Target, a phosphohydrolase: MSIFITHGNRLIDFANPQNSDIHIDDIIHHLARIPRFGGGLDRHYSVLDHSVYAAMIAKSYLKADDETVFAVLMHDAQEAYLGDVPTPLKNLLPEYKLIEREFERVIQNQFGIKMTDKMQELVKTADLLALKAEKQAFINTPPELEVHWNFLYGLYSVPVSPEDWCDDSRRQFKNAFNYYNKTLNLGLEEIK

Starting minibinder, 63 residues: MSPEEERTMLRIKLRSQVAEIENEGSLPPEIYEEEKPSLEAYVKDPNTDEEIAEFSRKILASR

A model of the two together, with the target as the first chain:
């Protein structure tokens, strides 16, 4: 069976993602309950928390345009349906990566995100800067294991910690979504 | 990592340093001195990706 039923009783078809009933209310609800880092932190920190934090980085630190900031806000929306699978594991699961790409495309189309190569690089930049700050705020890596974080070397840490920025991330996300819906004239249903 | 992926990661790194200069006025001096030889090499090399060269010039000019 390839069918999944969401919190809002909407049908998701993993075999045919384009047939899925994708809705922002389910995305927010599911992302808020999916822990970052596989649940390995000593505190709650969700994919939704990460999404609002990365968007803040894109807007305030990288000074990205509104289209790019909205793309950052939504960049992990597919995880509402697929879960937060760490990149090293995804690299072993090519069929999972294909399904994930198809959900990304369907979500981008539905929410009016016209991704360019430049925007994708800025999304990745915001995502990596968020990861570096999250690592600094939440993760105690013993010195002998720091080599596994070397891919973050040379990235500069943003001055606002995710602990300080992420407050009511459901409200923060809703406000950002509605703001960009209006500012970019996307014509989407407003989140109440 | 492919050469294209390496260039992408370098662009990302340099963009973050430019953002820090724009937001805070400068990089920490020890970071600037560590990066300086590479930045000078990027600017000198006519084959350097245009954005990498641009970011390198901005960072070098920050001192």
């Amino acid at each position: 069976m390839s069918i999944f039923i969401t919190h809002g009783n909407r049908l998701i078809d993993f075999a045919n993602p384009q047939n899925s009933d994708i809705h922002i209310d389910d995305i927010i609800h599911h992302l808020a309950r999916i822990p970052r880092f596989g649940g390995g932190l000593d505190r709650h920190y969700s994919v939704l928390d990460h999404s609002v934090y990365a968007a803040m980085i894109a807007k305030s630190y990288l000074k990205a345009d509104d289209e790019t900031v909205f793309a950052v806000l939504m960049h992990d929306a597919q995880e509402a349906y697929l879960g937060d699978v760490p990149t090293p594991l995804k690299n072993l699961l090519p069929e999972y990566k294909l399904i994930e790409r198809e959900f990304e495309r369907v979500i981008q189309n539905q929410f009016g995100i016209k991704m360019t190569d430049k925007m994708q690089e800025l999304v990745k930049t915001a995502d990596l800067l968020a990861l570096k700050a999250e690592k600094q705020a939440f993760i105690n890596t013993p010195p002998e294991l720091e080599v596994h974080w070397n891919f973050l070397y040379g990235l500069y840490s943003v001055p606002v910690s995710p602990e300080d920025w992420c407050d009511d991330s459901r409200r923060q996300f809703k406000n950002a979504f509605n703001y960009y819906n209006k500012t970019l004239n996307l014509g989407l249903e407003e989140i109440k | 990592m492919s050469p294209e992926e390496e260039r992408t990661m370098l662009r990302i790194k340099l963009r973050s340093q430019v953002a820090e200069i724009e937001n805070e006025g400068s990089l920490p001096p020890e970071i600037y001195e560590e990066e300086k030889p590479s930045l000078e090499a990027y600017v000198k090399d006519p084959n350097t990706d245009e954005e990498i060269a641009e970011f390198s010039r901005k960072i070098l000019a920050s001192r």

The target site combines helical residues, including Y61, K118, E121, L128 and L129, with a loop carrying Y153, G154, L155 and Y156. The binder meets it mainly through helix 1. Every structure here is modelled, and every binding outcome is computed from those models rather than measured.

## Variant 1

With binder mutations M to D at position 9, R to Y at 15 and S to V at 16, is binding tightened or loosened?

Prediction: Greatly loosened. These helix 1 residues originally touch target L128, L122, L129 and L155, and binder R15 pairs with target E121. Aspartate may suit leucine surroundings poorly, but the variant cannot be placed reliably. The starting design remains the current lead.

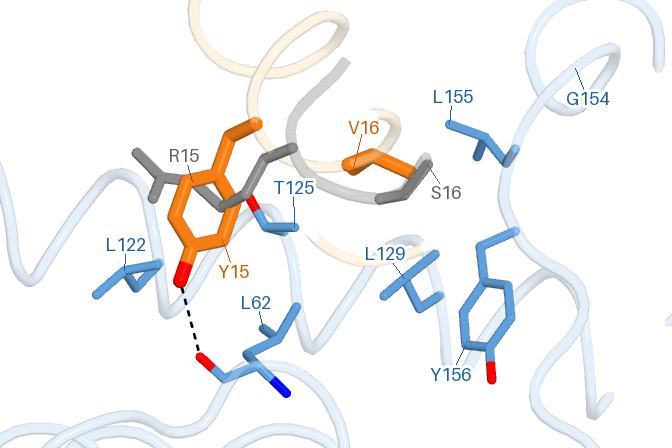
R to Y at position 15 and S to V at 16 (old gray, new orange), with target L122, L129 and L155 (blue). Dashes in these pictures mark polar contacts in a single prediction; the description keeps to bonds found in a majority of the models.

## Variant 2

What would you expect from M to V at position 9, R to A at 15 and N to T at 23?

Prediction: Much stronger binding, making this the current lead. Binder V9 and A15 lose steady contact, while T23 trades a hydrogen bond to target Y61's backbone for contact with Y156. Binder E24 gains a hydrogen bond to Y156. Removing R15 sacrifices a salt bridge but may relieve repulsion from target K118.

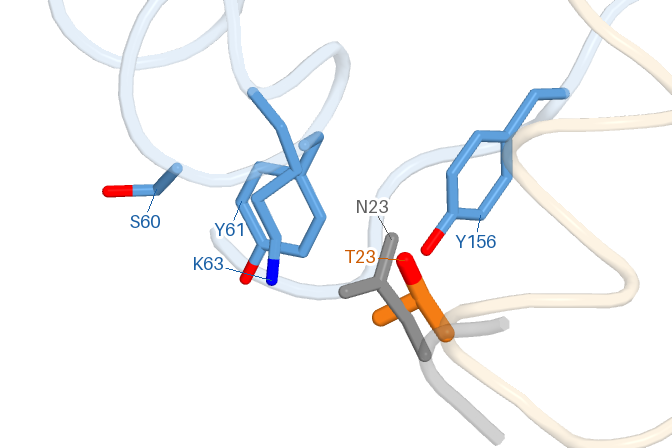
N to T at position 23, with target Y61 and Y156.

## Variant 3

Are T to V at position 8 and Q to E at 17 likely to strengthen binding?

Prediction: No, they probably weaken it sharply. Binder T8 touches target E121, and Q17 hydrogen-bonds to target G154's backbone. Glutamate lacks glutamine's hydrogen-bond donor, a possible cause, though the new arrangement is uncertain.

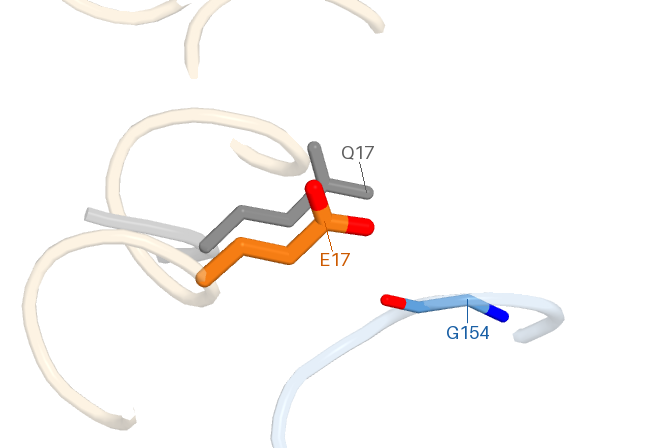
Q to E at position 17, with target G154.

## Variant 4

Do R to I at position 11 and E to G at 24 improve binding?

Prediction: No, it is far worse. Binder R11's salt bridge to target E121 and E24's hydrogen bond to target Y156 involve groups the replacements lack. Glycine may also destabilize the helix, but no dependable complex emerges.

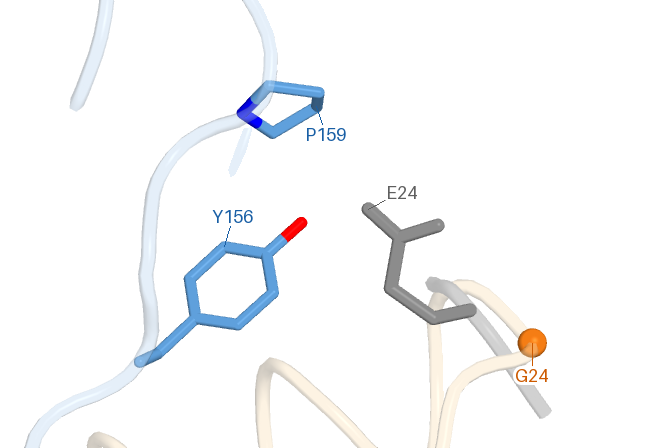
E to G at position 24, with target Y156 and P159.

## Variant 5

How do Q to F at position 17 and A to M at 19 affect binding strength?

Prediction: It decreases greatly. Phenylalanine cannot reproduce binder Q17's hydrogen bond to target G154, and methionine may crowd target Y156 where A19 fits. With the binder's placement unresolved, both explanations are tentative.

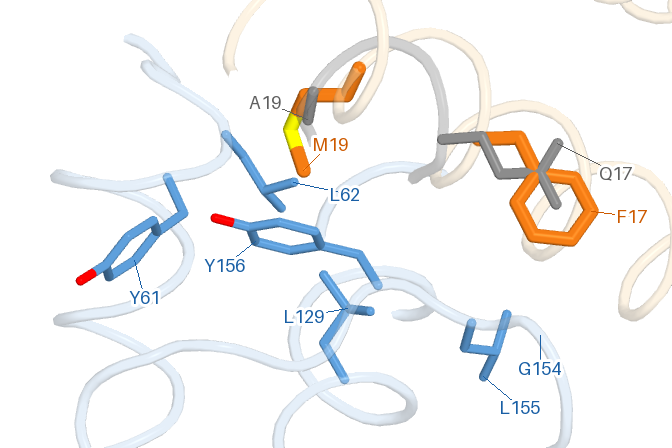
Q to F at position 17 and A to M at 19, with target G154 and Y156.

## Variant 6

How does a variant with E to Q at position 20 and T to N at 23 compare with the current lead?

Prediction: It probably outperforms it, and both mutations carry forward. Binder Q20 stays against target Y156. Where T23 rested against target Y61 and Y156, N23 hydrogen-bonds to both, reaching Y61 through its backbone. An amide can donate and accept hydrogen bonds, which may suit this spot.

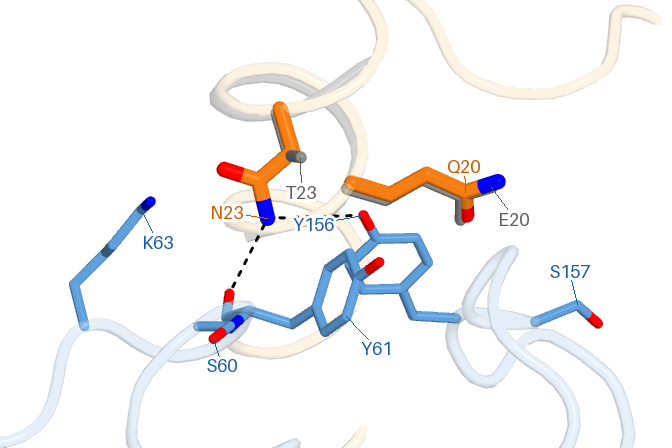
E to Q at position 20 and T to N at 23, with target Y61 and Y156.

## Variant 7

With T to N at position 8 and Q to K at 20, is binding tightened or loosened?

Prediction: Loosened considerably. Binder K20 still touches target Y156, but N8 loses threonine's contact with target E121, and binder R11's salt bridge disappears. The cost may therefore lie around E121.

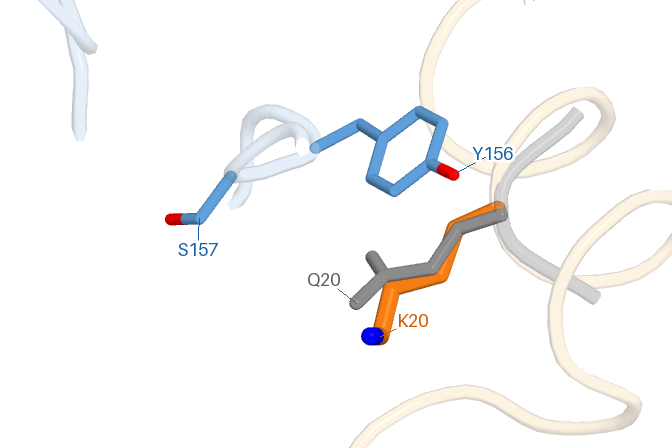
Q to K at position 20, with target Y156 and S157.

## Variant 8

What would you expect from R to Q at position 11 and N to H at 23?

Prediction: Much weaker binding. Binder Q11 replaces the salt bridge to target E121 with a hydrogen bond. H23 touches target Y61 but loses asparagine's hydrogen bonds. Weaker polar anchoring at both places is a plausible cause.

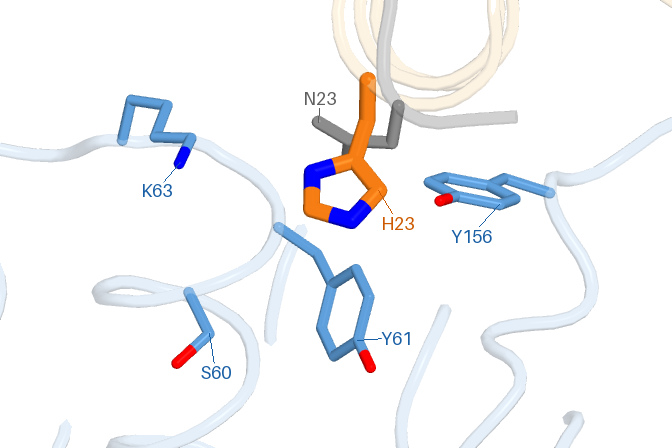
N to H at position 23, with target Y61 and Y156.

## Variant 9

Are R to E at position 11 and E to Q at 24 likely to strengthen binding?

Prediction: No, they probably weaken it greatly. Binder E11 faces target E121 with a like charge, presumably turning attraction into repulsion. Binder Q24 only grazes target Y156, losing glutamate's hydrogen bond.

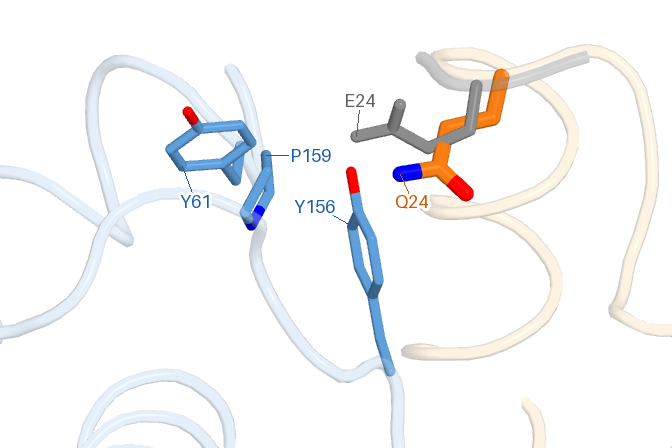
E to Q at position 24, with target Y61, Y156 and P159.

## Variant 10

Do A to S at position 19 and E to H at 24 improve binding?

Prediction: No, it falls steeply. Both original residues contact target Y156. Serine adds polarity and histidine removes a carboxylate, possibly disturbing that fit, but the model is too uncertain to show new contacts.

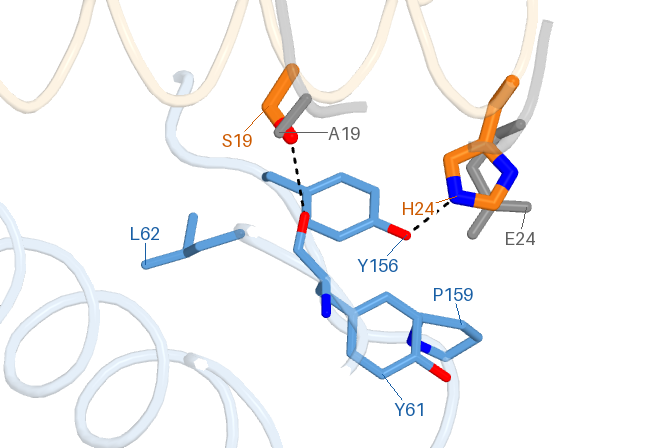
A to S at position 19 and E to H at 24, with target Y61 and Y156.

## Variant 11

How do V to M at position 9 and E to Q at 35 affect binding strength?

Prediction: It increases, and this becomes the current lead. Binder M9 reaches target L128, which the shorter valine did not steadily touch. On helix 2, Q35 loses glutamate's faint contact with target G154. The hydrophobic contact may help, although removing a charge could also contribute.

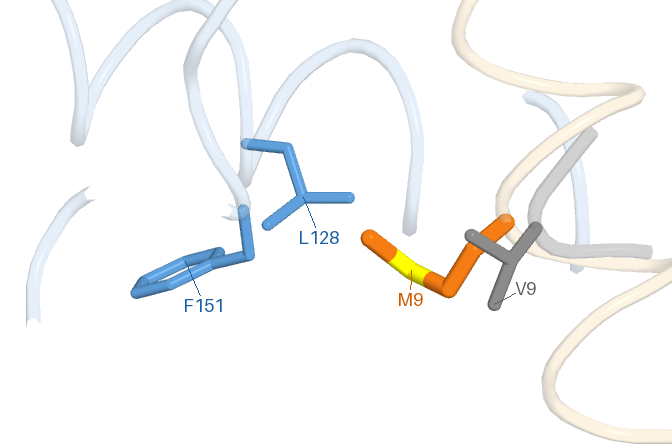
V to M at position 9, with target L128 and F151.

## Variant 12

How does a variant with R to F at position 11 and S to M at 16 compare with the current lead?

Prediction: It probably falls far short. Binder F11 lies against target E121 and L122 without a salt bridge. M16 touches target T125, L128, L129 and L155 but loses serine's hydrogen bond to the Y156 backbone. The added packing apparently cannot compensate, even with binder R7 now pairing with E121.

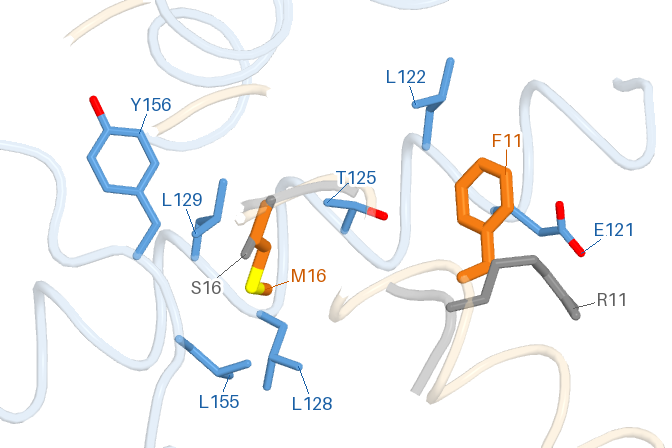
R to F at position 11 and S to M at 16, with target E121, L129 and Y156.

## Variant 13

With Q to E at position 20 and N to Y at 23, is binding tightened or loosened?

Prediction: Markedly loosened. Both positions leave target Y156: binder E20 meets target K124, and Y23 meets target T87 and F151. This suggests the binder has shifted, perhaps because tyrosine is too bulky for asparagine's niche.

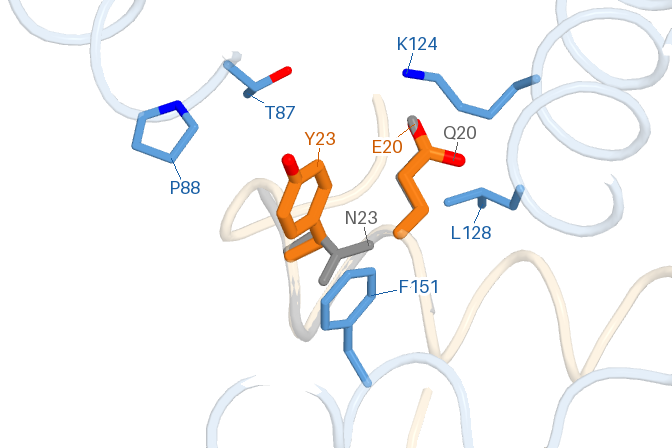
Q to E at position 20 and N to Y at 23, with the old binder overlaid on the new pose beside target T87, K124 and F151.

## Variant 14

What would you expect from A to Y at position 19 and E to L at 24?

Prediction: Far weaker binding. Binder Y19 keeps contact with target Y156 and adds target L62, while L24 only brushes Y156. Losing glutamate's hydrogen bond may outweigh the extra aromatic contact.

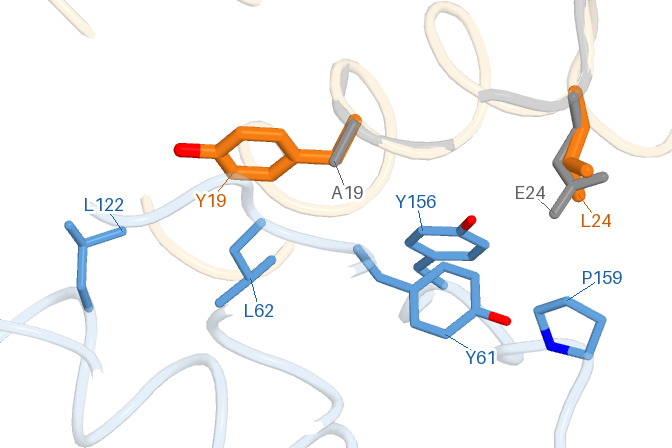
A to Y at position 19 and E to L at 24, with target L62 and Y156.

## Variant 15

Are T to G at position 8, Q to H at 20 and E to Q at 51 likely to strengthen binding?

Prediction: No, they probably weaken it substantially. Binder position 8 remains marginal, while Q51, on helix 3, loses the salt bridge to target K118. Binder H20 gains a hydrogen bond to target Y61, and K13 bonds to the backbone of target F151 and Y153. However, binder N23 and E24 lose their hydrogen bonds to target Y156, apparently a poor exchange.

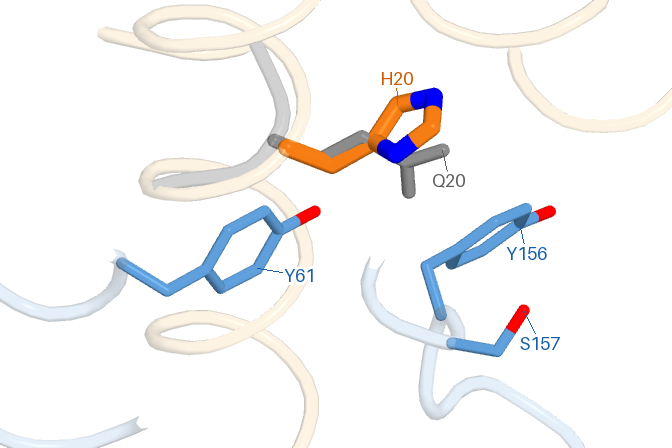
Q to H at position 20, with target Y61 and Y156.

## What this target wants

The best design is variant 11, predicted to bind far better than the start. Its net mutations are R to A at position 15, E to Q at 20 and E to Q at 35.

Final sequence: MSPEEERTMLRIKLASQVAQIENEGSLPPEIYEEQKPSLEAYVKDPNTDEEIAEFSRKILASR

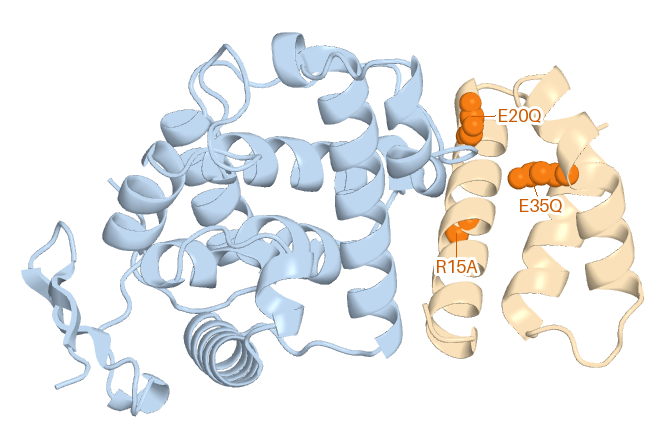
The final complex, with the target pale blue, the binder pale orange and side chains differing from the start as orange spheres.

The predictions favor a helix with hydrophobic M9 and I12 against target L128, and positive R11 beside target E121. They favor hydrogen-bonding S16 and Q17 along the target loop's backbone, with small A19, the amides Q20 and N23, and acidic E24 surrounding target Y156. From the other helices, binder I31 and E34 meet target Y153, and E51 pairs with target K118.

Because mutations always come in groups, each position's preference is an inference. Still, the predictions argue against removing the positive charge at 11, replacing Q17 or E24, or adding bulk at 16, 19 or 23.